Q: The target is a bacterial PIN domain-containing protein.

Target sequence: MKIPVIDGSNYFKGMLLLVRKDNKISEPEHVIITRIGKALGFEKGFIEDAINEIIGNKYISEEPPVFSSNELAEKFIKDGLVLASSDKQIHPHEEEWLLTVAAVNKIESSWYFNEKKSLLQMKCHTIHLDADDLDVRY

Starting nanobody, numbered sequentially along the chain: QVQLVESGGGLVRPGGSLRLSCAASGSTEDILLWGWYRQAPGKQRELVARIARGGGTYYADSVKGRFTISRDNAKNAVYLQMNSLKPEDTAVYYCNAIPAYEESSEYWGQGTQVTVSS

A model of the two together, with the target as the first chain:
């Protein structure tokens, strides 16, 4: 799926904001968010700098991303659920974020809850990220 | 079962103000997210404002600086203060609640009409 640069930037920033809690990012979250950043075409150094900046900066704007397409917003939410459930629990702050991203992209909350249910019932050893299907046009 | 009841709608001139109220009756469940949506004639329902249990807020760009959402957990209620009203704010306004810890639960009010007319 080909996407503009602004959507790729919003996708990555949106994932960083999802996992920002108490100035910590867990090892499973760090692995997944690094993989997302690489899939979006970011260099490793930039990814690490962005992770460190989001952890240390309380003043970063927490605006939910609005994507250019509904399909892209759905991919974001699916990857967000994978990321948020990496420690087998989705915390209230993560759910509030993803539900608000859904709402601003005109995605029904029922769709979100169905995707959450499907993810938590999955018995898969290999995690697919929808970011791997994206092609950011620089 | 939660029942949401909106109040405070009405007719107002441009530049005026209204305060919408919505209260949950029945269950006293914790509400994760309160929201106000609106639907103008011939348009899709859109999110206007949302407030989380922790107090975080969201506003649509078209209402930022003019509308303020607030919640009262003790009264199990949400409010929308609407200032500097414009004709394009004319719509049916719906209260929305998503409870904490309940899968696939979402509650809607019946709507209250807001009309802004010169």
């Amino acid at each position: 799926m080909k996407i503009p640069v602004i959507d790729g930037s919003n996708y990555f920033k949106g994932m960083l904001l999802l996992v920002r809690k108490d100035n910590k990012i867990s090892e499973p979250e760090h692995v997944i968010i690094t993989r997302i950043g690489k899939a979006l075409g970011f260099e490793k150094g930039f990814i690490e700098d962005a992770i460190n900046e989001i952890i240390g900066n309380k003043y970063i704007s927490e605006e939910p991303p609005v994507f250019s397409s509904n399909e892209l917003a759905e991919k974001f939410i699916k990857d967000g659920l994978v990321l948020a459930s990496s420690d087998k629990q989705i915390h209230p702050h993560e759910e509030e974020w993803l539900l608000t991203v859904a709402a601003v992209n005109k995605i029904e909350s029922s769709w979100y809850f169905n995707e959450k249910k499907s993810l938590l019932q999955m018995k898969c050893h290999t995690i697919h990220l929808d970011a791997d299907d994206l092609d950011v046009r620089y | 079962q939660v029942q949401l009841v909106e109040s405070g709608g009405g007719l107002v001139r441009p530049g005026g103000s209204l305060r919408l109220s919505c209260a949950a009756s029945g269950s006293t469940e914790d509400i994760l997210l309160w929201g106000w949506y609106r639907q103008a004639p011939g348009k899709q329902r859109e999110l206007v404002a949302r407030i989380a249990r922790g107090g975080g807020t969201y506003y649509a760009d078209s209402v930022k600086g003019r509308f303020t959402i607030s919640r009262d957990n003790a009264k199990n209620a949400v409010y929308l203060q609407m200032n500097s009203l414009k004709p394009e704010d004319t719509a049916v306004y719906y209260c929305n609640a998503i409870p904490a810890y309940e899968e696939s639960s979402e509650y809607w009010g019946q709507g209250t009409q807001v009309t802004v007319s010169s």

All structures and binding effects here are predictions from modeling, not measurements.

Is predicted binding enhanced by E29F/L33F/I98V/S104E? In CDR1, Glu29 has no stable contact and Leu33 rests on target Glu96 and Leu99. In CDR3, Ile98 meets target Leu99 and Phe113, and Ser104 grazes Phe113.

A: No, it is greatly diminished, so the starting design remains the template. The mutant has no reliable pose. Phenylalanine may be too bulky at 33, but any of the four mutations could contribute.

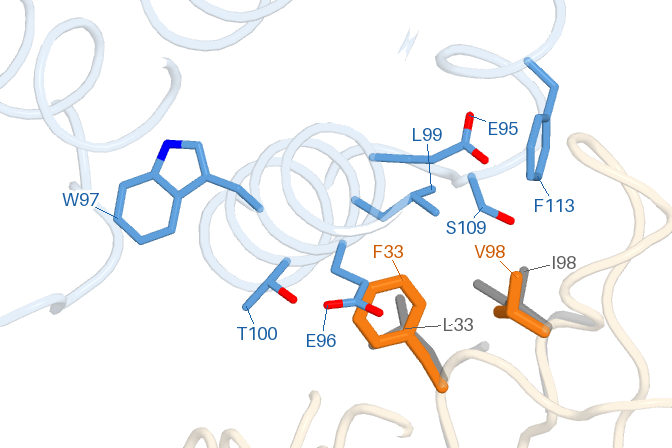
L33F and I98V overlaid on the template's pose near target Glu96, Leu99 and Phe113, with old side chains gray, new ones orange and target residues blue. The close-ups each come from a single predicted structure, whose polar contacts are dashed; the discussion ignores those that don't recur across predictions.

Q: How would G56R/P99D/E102Y/S104E change engagement? Gly56 in CDR2 and Pro99 and Glu102 in CDR3 lack stable contacts, while Ser104 grazes target Phe113.

A: Predicted engagement strengthens greatly, making this the template. Arg56 forms a salt bridge with target Glu62, and Glu104 forms one with target Lys116 while lying against Phe113. Binder Ala100 also reaches Phe113, Asp99 only brushes it, and Tyr102 stays free. The two complementary charge pairs plausibly drive the gain.

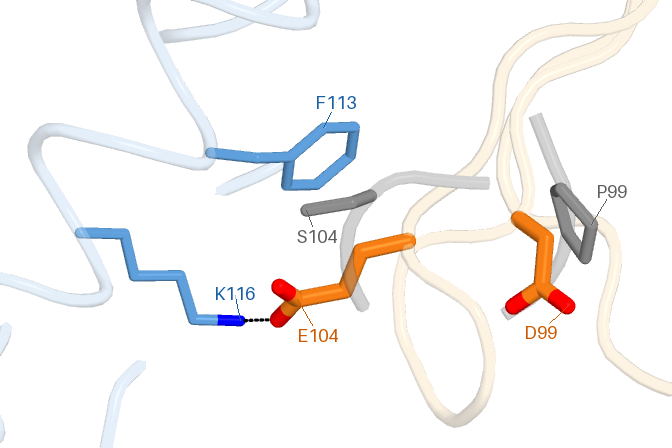
S104E and P99D with target Phe113 and Lys116.

Q: Should R56H/D99N/A100Y/Y101F bind worse than the template? Arg56 pairs with target Glu62, Asp99 and Ala100 touch target Phe113, and Tyr101 lies on target Pro92.

A: Yes, it is predicted to bind worse. Tyr100 spreads over target Glu95, Glu96, Leu99 and Phe113, but binder Leu32 loses its contacts and His56 hardly reaches Glu62. The large ring may displace CDR1, and its extra contacts apparently cannot offset that and the lost salt bridge.

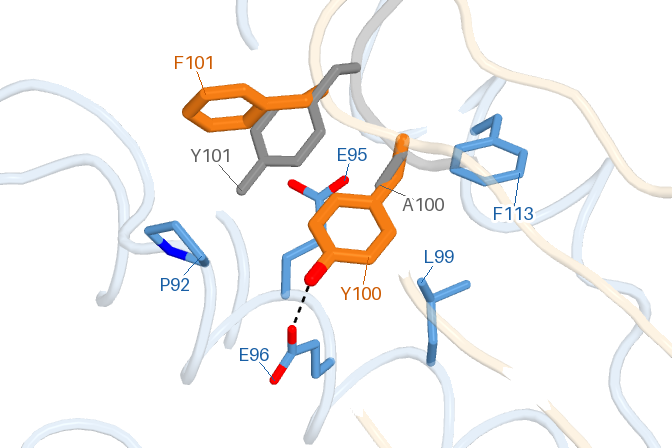
A100Y and Y101F with target Pro92, Glu95, Glu96, Leu99 and Phe113.

Q: Is I98V/A100T/E106D worth pursuing? Ile98 and Ala100 rest on target Phe113. Glu106, also in CDR3, hydrogen-bonds to target Ser109 near the like-charged Glu108.

A: Not for binding, which is predicted to be about the same, so the template stays. Val98 and Thr100 keep Phe113, Thr100 adds target Glu95, and Asp106 holds Ser109. These modest swaps seem to preserve the fit. With I98V and S104E both tolerated in other combinations, L33F or E29F looks likelier to explain the first mutant.

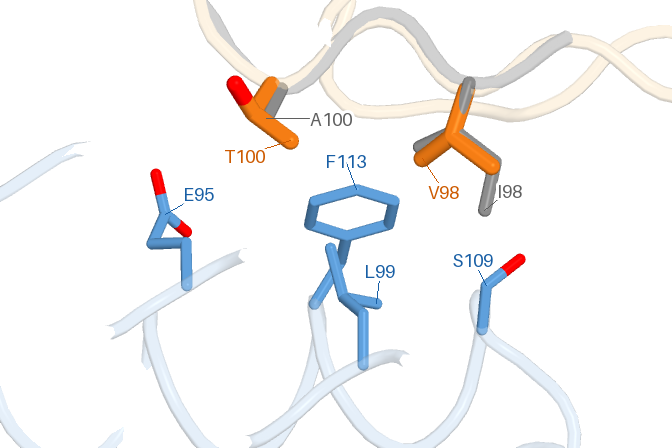
A100T and I98V with target Glu95, Leu99, Ser109 and Phe113.

Q: Does L32S/L33P/Y58K improve binding, or is it a liability? Leu32 covers target Pro92, Glu95 and Glu96, and Leu33 covers Glu96 and Leu99. Tyr58 in CDR2 lies across target Pro64, Thr100 and Val104.

A: It is a large predicted liability, with no dependable pose. Serine removes nonpolar bulk, proline constrains the backbone, and lysine puts charge on a mostly nonpolar patch. Any could be damaging.

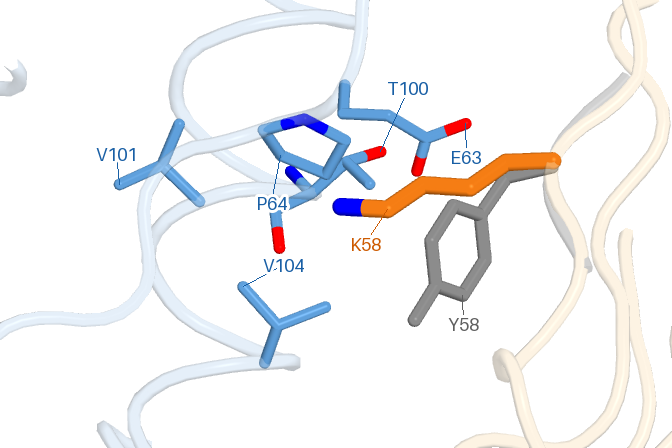
Y58K overlaid on the template's pose near target Pro64, Thr100 and Val104.

Q: Is binding enhanced by T57L/S105R/E106D? Thr57 in CDR2 has no stable contact, Ser105 skims target Phe113, and Glu106 bonds to target Ser109 near Glu108.

A: Yes, predicted binding is enhanced, and this becomes the template. Leu57 stays free, Arg105 only skims Phe113, and Asp106 keeps its hydrogen bond without the close approach to Glu108. That may ease repulsion, but E106D also appears in the neutral mutant, so the contacts do not fully explain the gain.

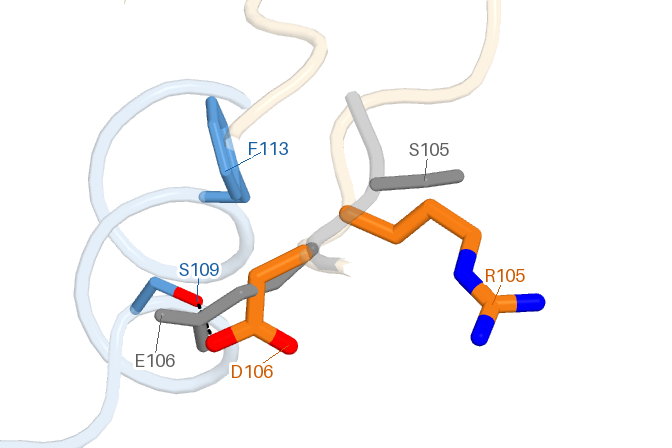
E106D and S105R with target Ser109 and Phe113.

Q: How would A52V/R56N/Y58D, all in CDR2, change engagement? Ala52 sits against target Glu96, Arg56 pairs with Glu62, and Tyr58 covers the target's Pro64 patch.

A: Predicted engagement weakens sharply, and no clear pose emerges. Asparagine cannot form the salt bridge, and aspartate replaces a ring with negative charge near an already acidic loop. Both are plausible costs.

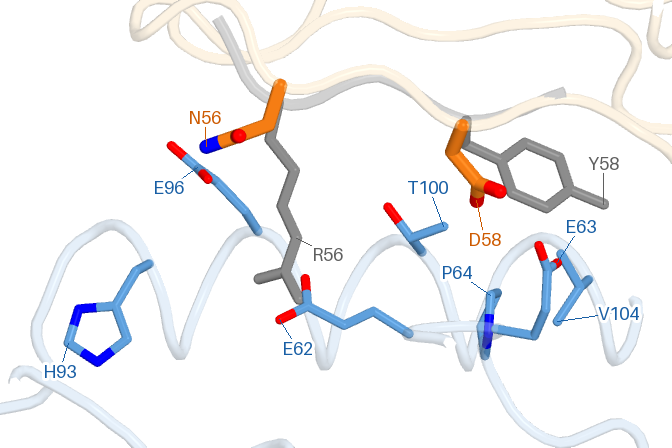
R56N and Y58D overlaid on the template's pose near target Glu62, Glu63, Pro64 and Val104.

Q: Should R50L/I98W/Y101E bind worse than the template? Arg50 in CDR2 hydrogen-bonds to target Thr100 and the Leu99 backbone. Ile98 touches target Leu99 and Phe113, and Tyr101 grazes Pro92 and Glu95.

A: No, it is predicted to bind better and becomes the template. Trp98 spans target Leu99, Ser109, Tyr112 and Phe113, Leu50 nestles against Thr100 and Ala103, and Glu101 only brushes Pro92. Binder Gly54 gains a backbone hydrogen bond to target Glu96. Broader nonpolar packing on the helices probably outweighs the arginine's lost bonds.

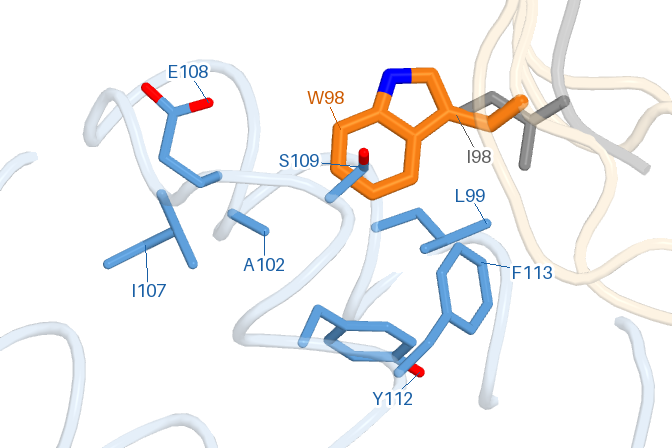
I98W with target Leu99, Ser109, Tyr112 and Phe113.

Q: Is L33Y/G54S/Y58L/D99E worth pursuing? Leu33 touches target Leu99, Gly54 bonds to Glu96, Tyr58 covers Pro64 and Val104, and Asp99 grazes Phe113.

A: No, predicted binding is far worse, and the pose is uncertain. A ring at 33 may again be too large, while leucine at 58 lacks tyrosine's broad, flat face.

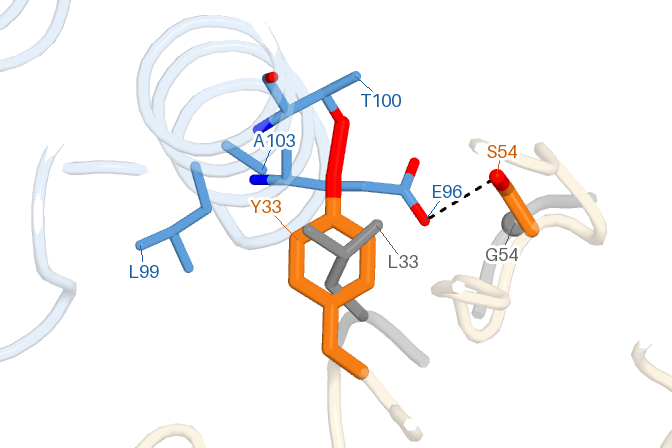
L33Y and G54S with target Glu96, Leu99, Thr100 and Ala103.

Q: Does L33R/L50T/R53E improve binding, or is it a liability? Leu33 meets target Leu99, Leu50 meets Thr100 and Ala103, and Arg53 in CDR2 skims Pro92 and Glu96.

A: It is a severe predicted liability, without a trustworthy pose. Two nonpolar contacts turn charged or polar, and Glu53 could be repelled by target Glu96.

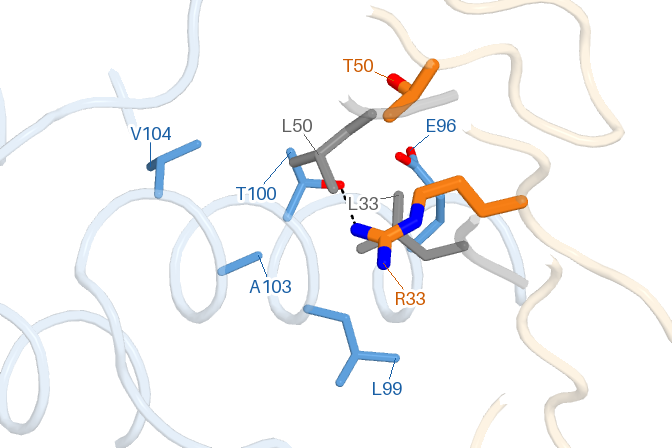
L33R and L50T with target Leu99, Thr100 and Ala103.

Q: Is binding enhanced by G54Y/Y58M/W98Q? Gly54 bonds to target Glu96, Tyr58 covers Pro64 and Val104, and Trp98 reaches from Leu99 to Phe113.

A: No, predicted binding is greatly diminished. Tyr54 keeps the backbone bond and adds target Pro92 and His93, and Met58 keeps both partners. Gln98, however, only grazes target Leu99 and Ser109, and binder Leu32 and Leu50 lose contacts. Losing the tryptophan's large surface is the likeliest cause.

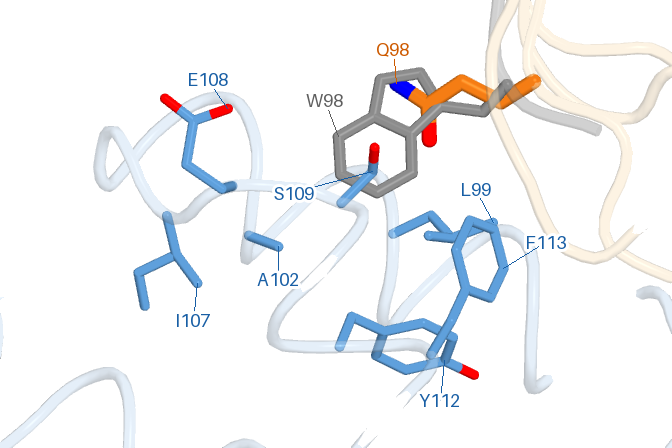
W98Q with target Leu99, Ser109, Tyr112 and Phe113.

Q: How would L32I/L50M/R56Y change engagement? Leu32 touches target Pro92, Glu95, Glu96 and Leu99, and Leu50 touches Thr100 and Ala103. Arg56 pairs with target Glu62 and leans on Trp97.

A: Predicted engagement weakens greatly, with no settled pose. Tyrosine lacks the charge that complements Glu62, and the leucine sites may need a particular shape as well as a nonpolar character.

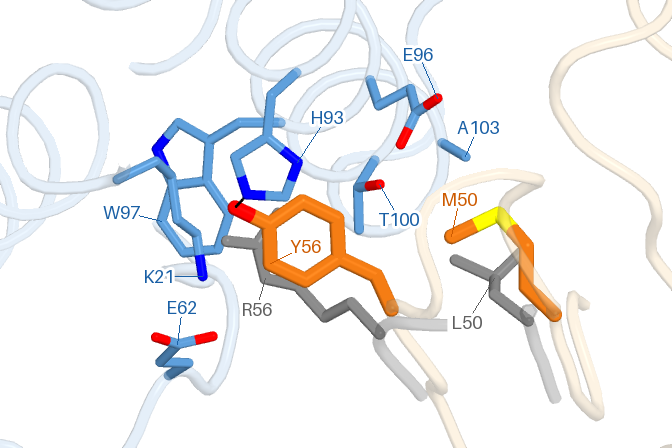
R56Y and L50M with target Glu62, Trp97, Thr100 and Ala103.

Q: Should R53K/G54K/D106N bind worse than the template? Arg53 skims target Pro92 and Glu96, Gly54 bonds to Glu96, and Asp106 bonds to Ser109.

A: Yes, far worse in the prediction. Both hydrogen bonds survive, and Lys53 still skims Glu96. Yet binder Leu50 loses target Thr100, and Trp98 and Ala100 lose target Phe113. A side chain at 54 might shift the binder, but the local contacts do not settle it.

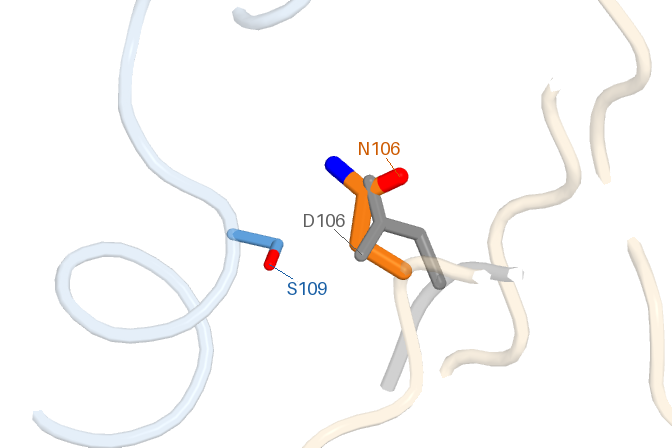
D106N with target Ser109.

Q: Is L33V/A52F/Y58F worth pursuing? Leu33 rests on target Leu99, Ala52 on Glu96, and Tyr58 on Pro64 and Val104.

A: No, it is predicted to bind far worse, with no reliable placement. Phenylalanine may crowd alanine's small space, and valine may fall short of target Leu99. The cost of removing Tyr58's hydroxyl cannot be separated out.

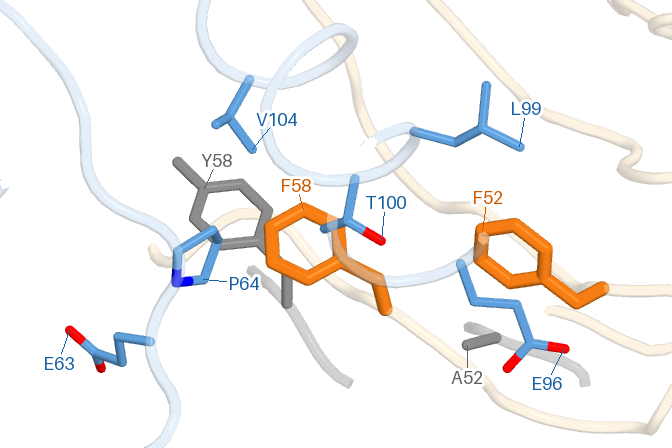
Y58F and A52F with target Pro64, Glu96 and Val104.

Q: Does L50Y/R105N/D106H improve binding, or is it a liability? Leu50 sits on target Thr100 and Ala103, Arg105 brushes Phe113, and Asp106 bonds to Ser109.

A: It is a major predicted liability, and the pose is unresolved. Tyrosine may fit poorly against the helix, and histidine may disrupt the Ser109 bond.

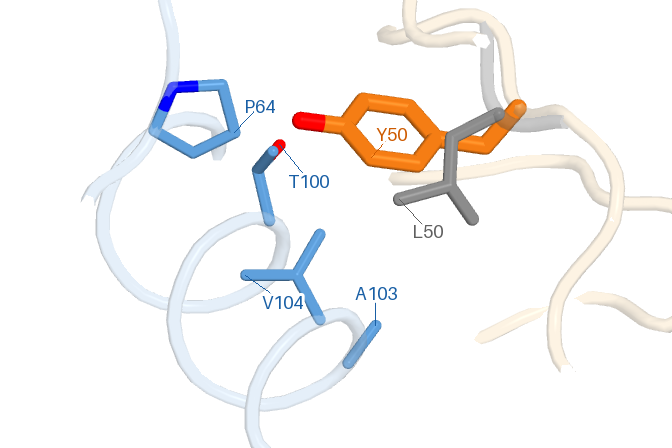
L50Y overlaid on the template's pose near target Thr100, Ala103 and Val104.

Q: Is binding enhanced by R56P/Y58L/A100P? Arg56 engages target Glu62 and Trp97, and Tyr58 covers Pro64 and Val104. Ala100 touches target Glu95 and Phe113, with a backbone hydrogen bond to Lys116.

A: No, predicted binding is greatly diminished, leaving no convincing pose. The salt-bridging arginine and the ring at 58 are both gone, and the prolines could distort CDR2 and CDR3.

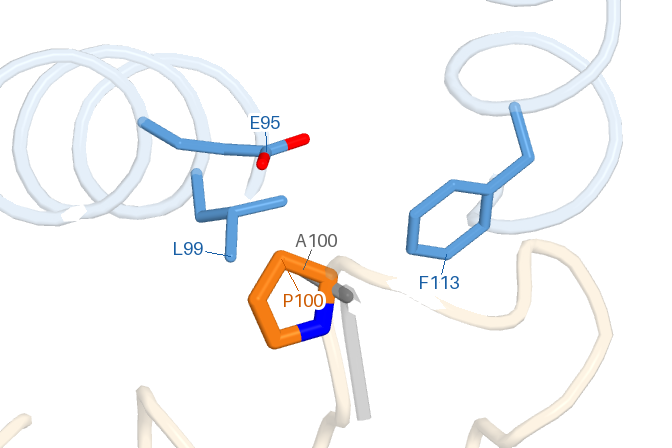
A100P overlaid on the template's pose near target Glu95, Leu99 and Phe113.

Q: How would R56E/Y58N/A100R/R105Y change engagement? Arg56 pairs with target Glu62, Tyr58 covers Pro64 and Val104, Ala100 meets Glu95, Phe113 and Lys116, and Arg105 brushes Phe113.

A: Predicted engagement weakens sharply. Glu56 faces the like-charged target Glu62, and Asn58 keeps only Pro64. Tyr105 gains target Phe113, and Arg100 pairs with Glu95 but sits near the positive Lys116, which loses its bridge to binder Glu104. Two favorable charge pairs give way to one, plus two repulsions, which probably explains much of the loss.

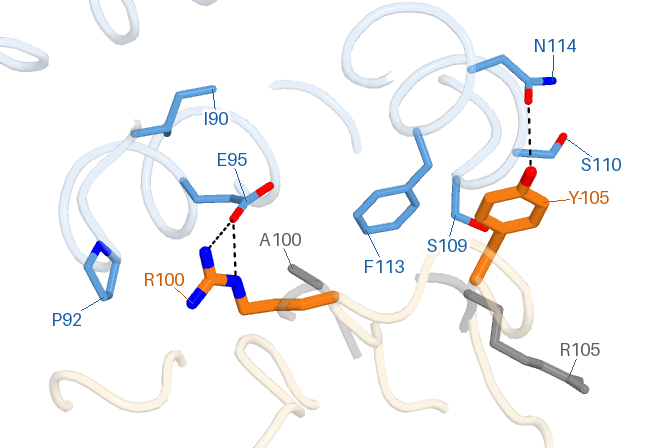
A100R and R105Y with target Glu95 and Phe113.

Q: Which design is best overall?

A: The template that combines G56R/P99D/E102Y/S104E, T57L/S105R/E106D and R50L/I98W/Y101E. It is predicted to bind far better than the start, with a confidently modeled interface.

Its sequence: QVQLVESGGGLVRPGGSLRLSCAASGSTEDILLWGWYRQAPGKQRELVALIARGGRLYYADSVKGRFTISRDNAKNAVYLQMNSLKPEDTAVYYCNAWDAEYEERDYWGQGTQVTVSS

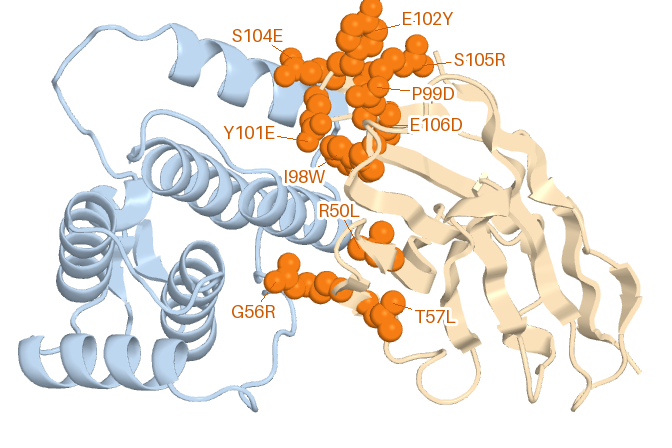
The final complex, with the target pale blue, the binder pale orange and side chains that differ from the start as orange spheres.

Q: What does this target want from a binder?

A: The predictions favor nonpolar packing on its helices, flanked by matched charges. On the binder, that means a large aromatic at 98 against target Leu99, Tyr112 and Phe113, leucines at 32, 33 and 50 along the Pro92 to Ala103 stretch, and Tyr58 over target Pro64 and Val104. Around these, Arg56 pairs with target Glu62, framework Lys64 with Glu63, and Glu104 with Lys116, while Asp106 hydrogen-bonds to Ser109. Small residues appear to suit binder positions 52, 54 and 100.

The predictions disfavor removing or reversing the charge at 56, putting a polar residue at 98, crowding the small positions, and replacing Tyr58 or the three leucines. Because the mutations always come in groups, these preferences are inferences from combinations.